# Side-chain swaps in a minibinder against a MarR family regulator

A tryptophan, set in a loop between a leucine and a proline, is the most distinctive residue of the site studied here. The target was a MarR family transcriptional regulator from Actinomycetes, possibly a single domain of it, and the binder was a 67-residue miniprotein. Every structure and binding outcome described below was predicted by computer, and none was measured.

Target sequence: MPAKSPKPKKSKASHEVEVRRVYDPPEPVDGVRVLVDRLWPRGMAKGDERIAGVEWCKDVAPSSELRTWYGHEEERFGEFAERYRAELAEGAAGEALAHLRELAAGGPLTLLTSTKAVPLSHAAVLREVLGEG

Starting binder: NLAEKNKKLAQETIKDIMLDRKGYKSVEELIEDAYYSFEAMAGEKSGLTKAEAKELLKKALKEYLAQ

This is the structural model for those sequences.
Amino acid sequence: MPAKSPKPKKSKASHEVEVRRVYDPPEPVDGVRVLVDRLWPRGMAKGDERIAGVEWCKDVAPSSELRTWYGHEEERFGEFAERYRAELAEGAAGEALAHLRELAAGGPLTLLTSTKAVPLSHAAVLREVLGEG
Amino acid sequence: NLAEKNKKLAQETIKDIMLDRKGYKSVEELIEDAYYSFEAMAGEKSGLTKAEAKELLKKALKEYLAQ
Repeated sequence: MPAKSPKPKKSKASHEVEVRRVYDPPEPVDGVRVLVDRLWPRGMAKGDERIAGVEWCKDVAPSSELRTWYGHEEERFGEFAERYRAELAEGAAGEALAHLRELAAGGPLTLLTSTKAVPLSHAAVLREVLGEG
Repeated sequence: NLAEKNKKLAQETIKDIMLDRKGYKSVEELIEDAYYSFEAMAGEKSGLTKAEAKELLKKALKEYLAQ
């Protein structure tokens, strides 16, 4: 079952997973911040404070084949999410997901993406997946 | 070994850029972008200078375009 509420209200648990754009200013409430894109944010130097101390978990990103097929078309999001979840069930992506679950168990976790339309992004799918575990 | 790890990372970086990003004004701009991705993943562990990493990425780009 997908996430059951339109948006979780403010969580009582410090382990809630959030998604933010990597270009937004960091907030202390973000907790551990992890970049979940395949590619480094365009135009962002490694020393930029928005990415300082951020772990780059590129292996959790969707495969190149899946990204190319999806193209961020809204009508394809449902099938994209299903296929991405299948990728997350095994292999390097599955190991990376397990790592994210460990981070989420230790406190607040914020997934960072450069994707402009966050609700149509893989990071939105990851947030749902991490909320189920 | 380290050399093979660097080569694989460069190839992966170039493939991802070529599939996901458009609008570079030059090869130099593309390689600069790729370098930041490469360095962020490999860091000092690569054992390469910026110039050496860029040459490796240029080689990966040539290989990508030849297929």

In the starting model, the binder's first helix laid D16 and D20 against the target's L39, with salt bridges to target R38 and R67, respectively. From the binder's loop, R21 hydrogen-bonded to the backbone of target W40 and Y24 rested against target R42. On its second helix, E29 paired with R42, S37 bonded to the W40 backbone, and A40 and M41 met target W56. Each variant was compared with the working design, the best found up to that point. All swaps refer to binder positions.

## K22I/Y36I/S37E

K22I/Y36I/S37E underperformed by a wide margin in silico. Loop residue K22 had only grazed target R42, and Y36 had only grazed W40, whereas S37 had hydrogen-bonded to the W40 backbone. The variant could not be placed reliably. Losing that bond may have mattered, but the three swaps could not be separated.

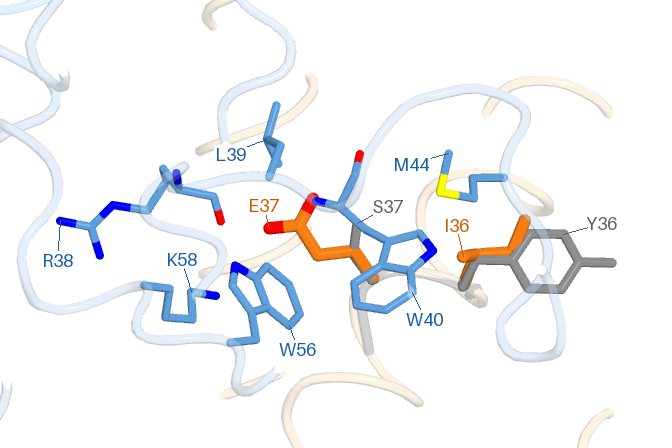
S37E and Y36I are overlaid on the earlier pose near target L39, W40 and W56, with old side chains gray, new ones orange and target residues blue. Dashes in these pictures mark polar contacts in a single prediction; a bond that most other predictions lack is treated as absent in the text.

## E29V

With E29V, predicted binding was essentially unchanged. Valine gave up the second helix's salt bridge to target R42 and found no lasting contact, suggesting that this charge pair contributed little. E29 was retained.

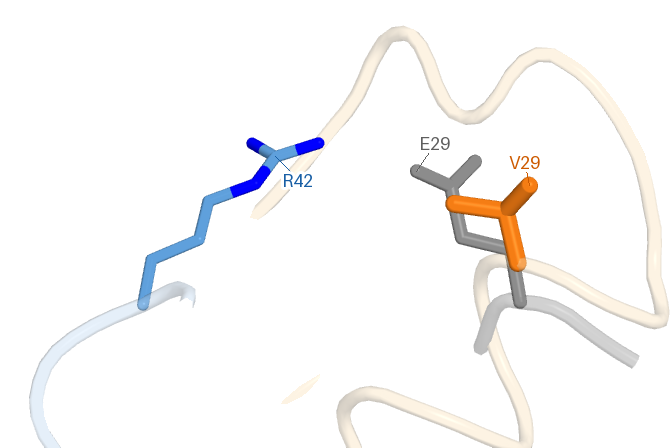
E29V is shown beside target R42.

## D20Q

D20Q was level with the working design by the score. Glutamine stayed against target L39 and R67 but exchanged the R67 salt bridge for a hydrogen bond to S64. One polar contact perhaps compensated for the other, and the swap was not adopted.

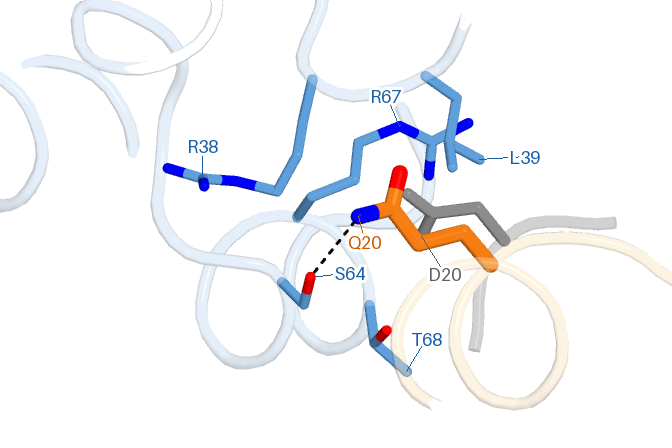
D20Q is shown with target L39, S64 and R67.

## L19N

L19N made no appreciable difference in silico. On the first helix, leucine had merely brushed target S64 and T68, and asparagine made no persistent contact, as might be expected at the rim of an interface.

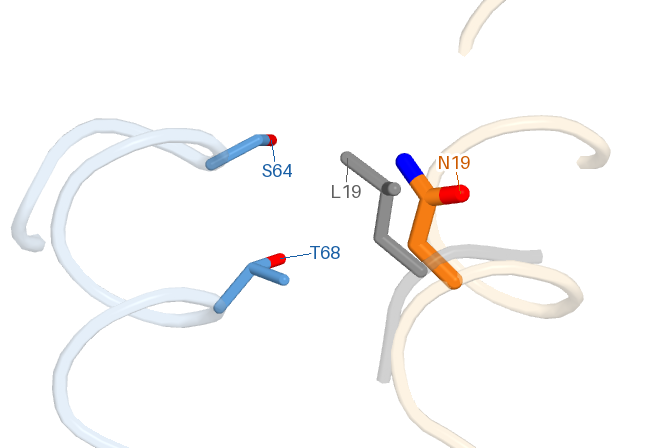
L19N is shown near target S64 and T68.

## L19E

Predicted binding also held steady with L19E. Glutamate skimmed target S64 and T68 much as leucine had, so the position appeared to accept greasy, polar or acidic side chains. L19 remained.

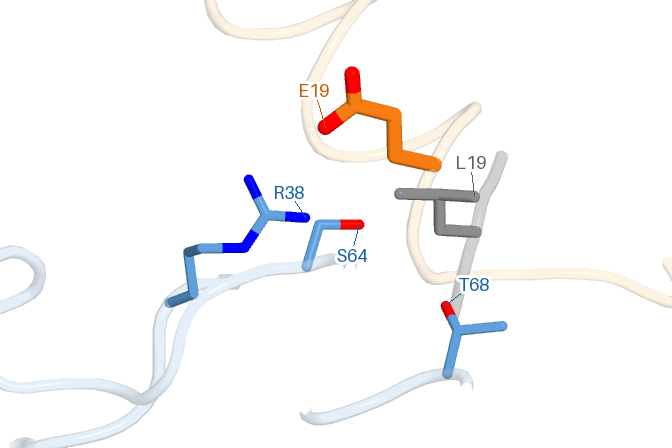
L19E is shown with target R38, S64 and T68.

## L19K/D33E/A40S

L19K/D33E/A40S was a far poorer predicted binder, with no dependable placement on the target. L19 and D33 had been marginal contacts, the latter with target R42, but binder A40 had nestled against target W40 and W56. A hydroxyl could be unwelcome beside those aromatic rings, although A40S was never tested alone.

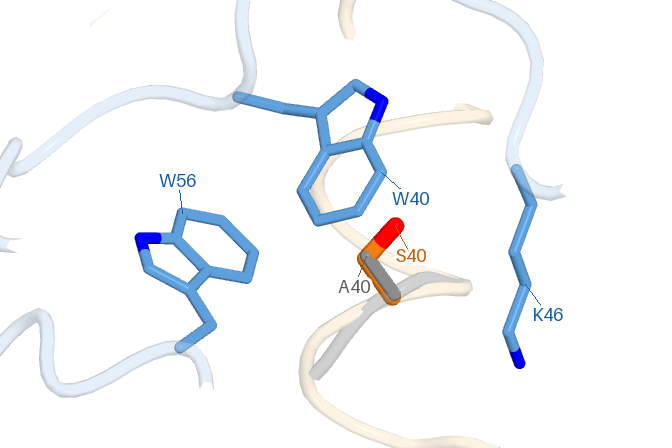
A40S is superimposed on the earlier pose with target W40, K46 and W56.

## L19F/K22E/M41F

Predicted binding was weaker for L19F/K22E/M41F, and its position on the target was uncertain. Of the original residues, only M41 had made substantial contact, lying against target W56 and K58. A rigid phenyl ring may have fitted there less readily than flexible methionine, though either companion swap could have been responsible.

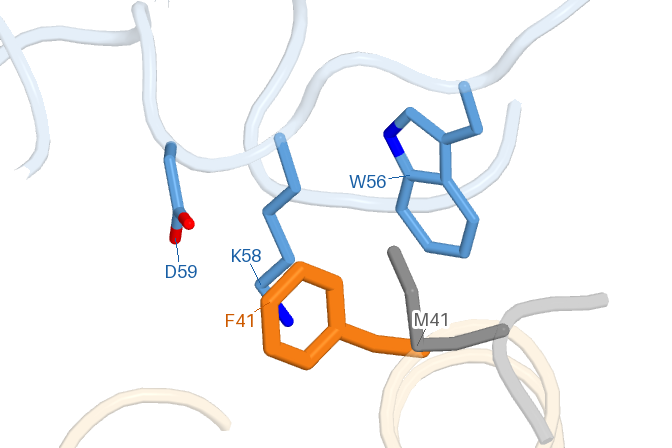
M41F is shown with target W56, K58 and D59.

## D16H

D16H was inferior by the score. Aspartate had leaned on target R38 and L39 and formed a salt bridge with R38, while the histidine variant gave no trustworthy complex. A largely neutral ring was presumably a poor substitute for a carboxylate beside arginine.

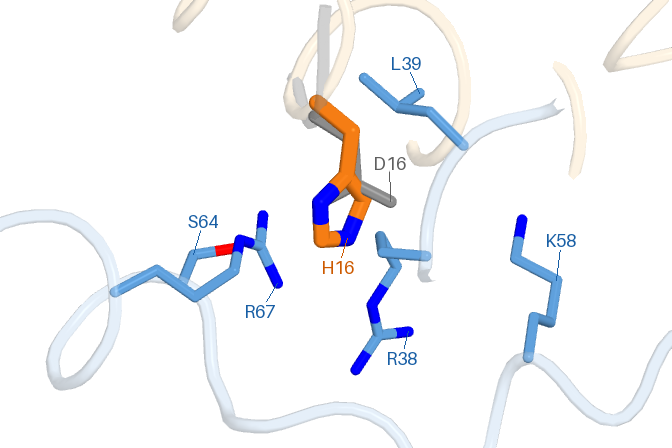
D16H is overlaid on the earlier pose near target R38, L39 and S64.

## Y36N

Y36N outperformed the starting binder in silico and became the working design. Tyrosine on the second helix had glanced off target W40, and asparagine lightly touched W40, M44 and A45. These faint contacts did not explain the gain, though a smaller residue may have let the helix settle differently against the target loop.

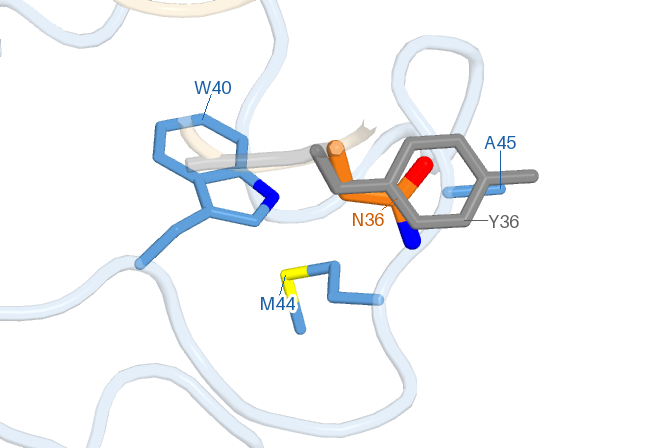
Y36N is shown with target W40, M44 and A45.

## Y24L

Y24L proved a poorer predicted binder. Tyrosine had lain against target R42, which leucine scarcely reached. The binder also lost the salt bridges from D16 to R38 and from E29 to R42, along with a backbone hydrogen bond between K22 and R42. An aromatic face suits arginine's flat, charged tip, and here it may have steadied the wider interface.

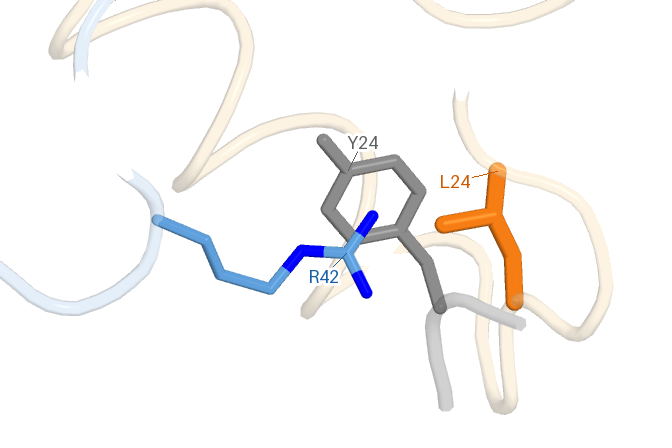
Y24L is shown beside target R42.

## Y24E

Y24E underperformed in silico as well, yielding no reliable binding geometry. Glutamate could in principle have paired with target R42, so the two swaps together suggested that tyrosine offered something neither charge nor aliphatic bulk could replace. Y24 was kept.

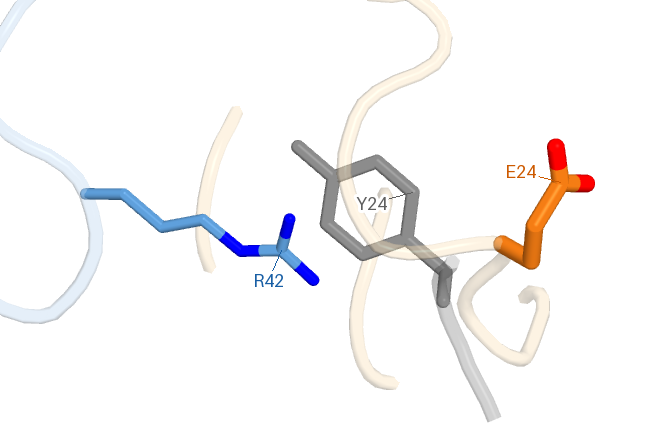
Y24E is superimposed on the earlier pose beside target R42.

## S37N

Predicted binding was much stronger with S37N, which joined Y36N in the working design. In the Y36N background, S37 had lost its original hydrogen bond and only skimmed target W40 and W56. Asparagine regained a bond to the W40 backbone and also pressed against that residue, probably helped by the longer reach of its amide. The gain came despite lost contact between binder E39 and target K46.

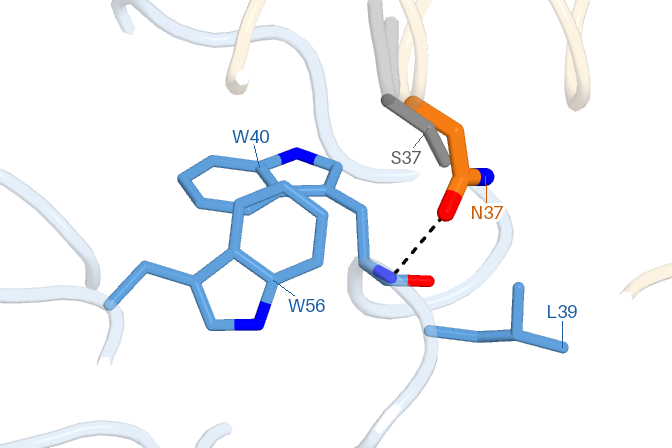
S37N is shown with target L39, W40 and W56.

## R21W

By the score, R21W was inferior. Arginine had stretched from the binder's loop along target L39 and R42 and hydrogen-bonded to the W40 backbone, but tryptophan held no stable contact. Binder D16 and I17 also came away from L39. New contact between binder D33 and R42 and a salt bridge from binder E39 to K46 did not compensate, implying that the long, flexible hydrogen-bond donor served as an anchor.

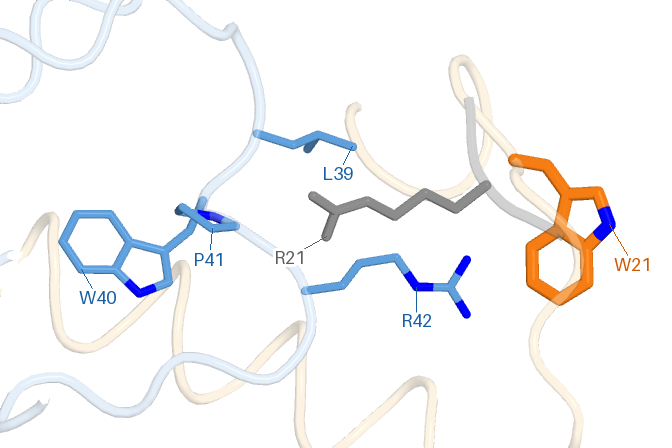
R21W is shown with target L39, W40, P41 and R42.

## D16Y/E29S/A40E

D16Y/E29S/A40E gave much weaker predicted binding and could not be positioned with confidence. It removed the acids paired with target R38 and R42 and introduced a charge where alanine had met target W40 and W56. Because E29V had been tolerated earlier, D16Y and A40E were the likelier causes, but neither was isolated.

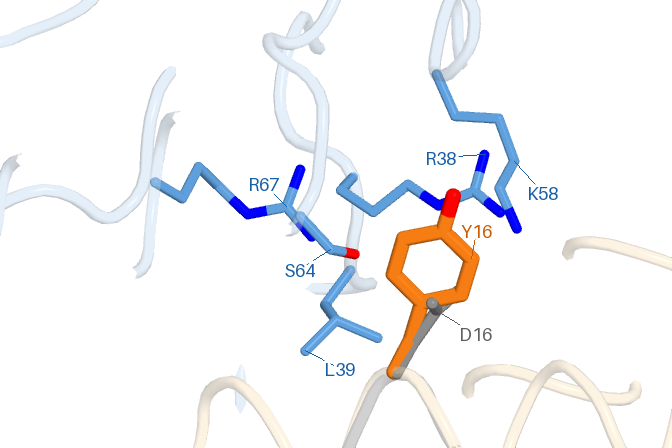
D16Y is overlaid on the earlier pose near target R38, L39 and R67.

## D16E/D20T/M41E

D16E/D20T/M41E was superior by the score, and all three swaps entered the working design. E16 stayed against target R38 and L39, trading the R38 salt bridge for a hydrogen bond to S64. T20 gave up the R67 salt bridge and only brushed L39, R67 and T68. E41 replaced methionine's contact with W56 and K58 by a salt bridge to K58. The new polar contacts plausibly outweighed the losses, although no single swap could be credited.

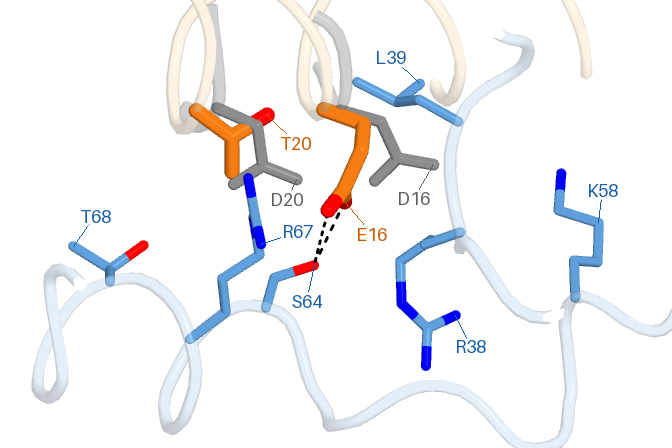
D16E and D20T are shown with target R38, L39, S64 and R67.

## E16I

E16I underperformed severely in silico, leaving no credible complex, and was discarded. Isoleucine could neither reproduce glutamate's hydrogen bond to target S64 nor complement the charge of R38. Together with the histidine and tyrosine variants, this pointed to a preference for an acid at position 16.

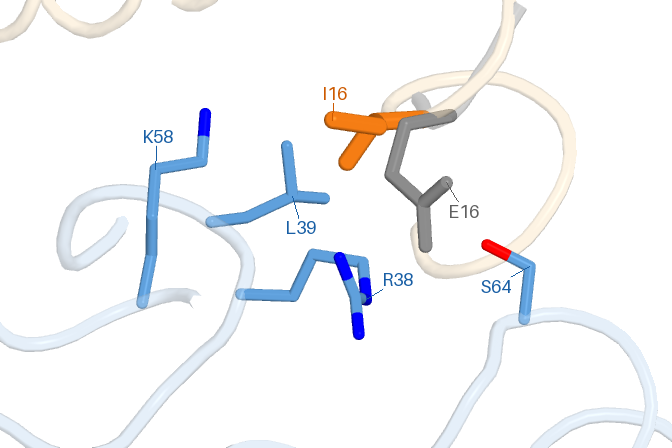
E16I is superimposed on the earlier pose near target R38, L39 and S64.

## The resulting design and the target's preferences

The best design overall carried D16E/D20T/Y36N/S37N/M41E. It was a far better predicted binder than the start, and its interface was modelled with confidence.

Final binder: NLAEKNKKLAQETIKEIMLTRKGYKSVEELIEDAYNNFEAEAGEKSGLTKAEAKELLKKALKEYLAQ

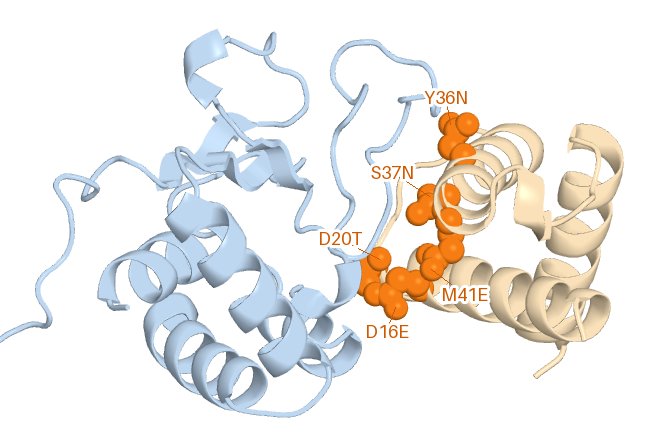
The whole final complex is shown with the target pale blue, the binder pale orange and side chains that differ from the start as orange spheres.

The predictions favored a binder that gripped the target loop from R38 to R42. Arginine at binder position 21 and asparagine at 37 hydrogen-bonded to the backbone of target W40, tyrosine at 24 lay against R42, and an acid at 16 sat beside R38, with I17 against L39. Asparagine was preferred to tyrosine at 36. Alanine at 40 fitted against the two target tryptophans and glutamate at 41 paired with K58, although both positions were varied only in combination.

Positions 19, 20 and 29 appeared more forgiving, and the salt bridges from the latter two seemed dispensable. The models argued against histidine or isoleucine at 16, tryptophan at 21, leucine or glutamate at 24 and, more tentatively, a polar or charged residue at 40.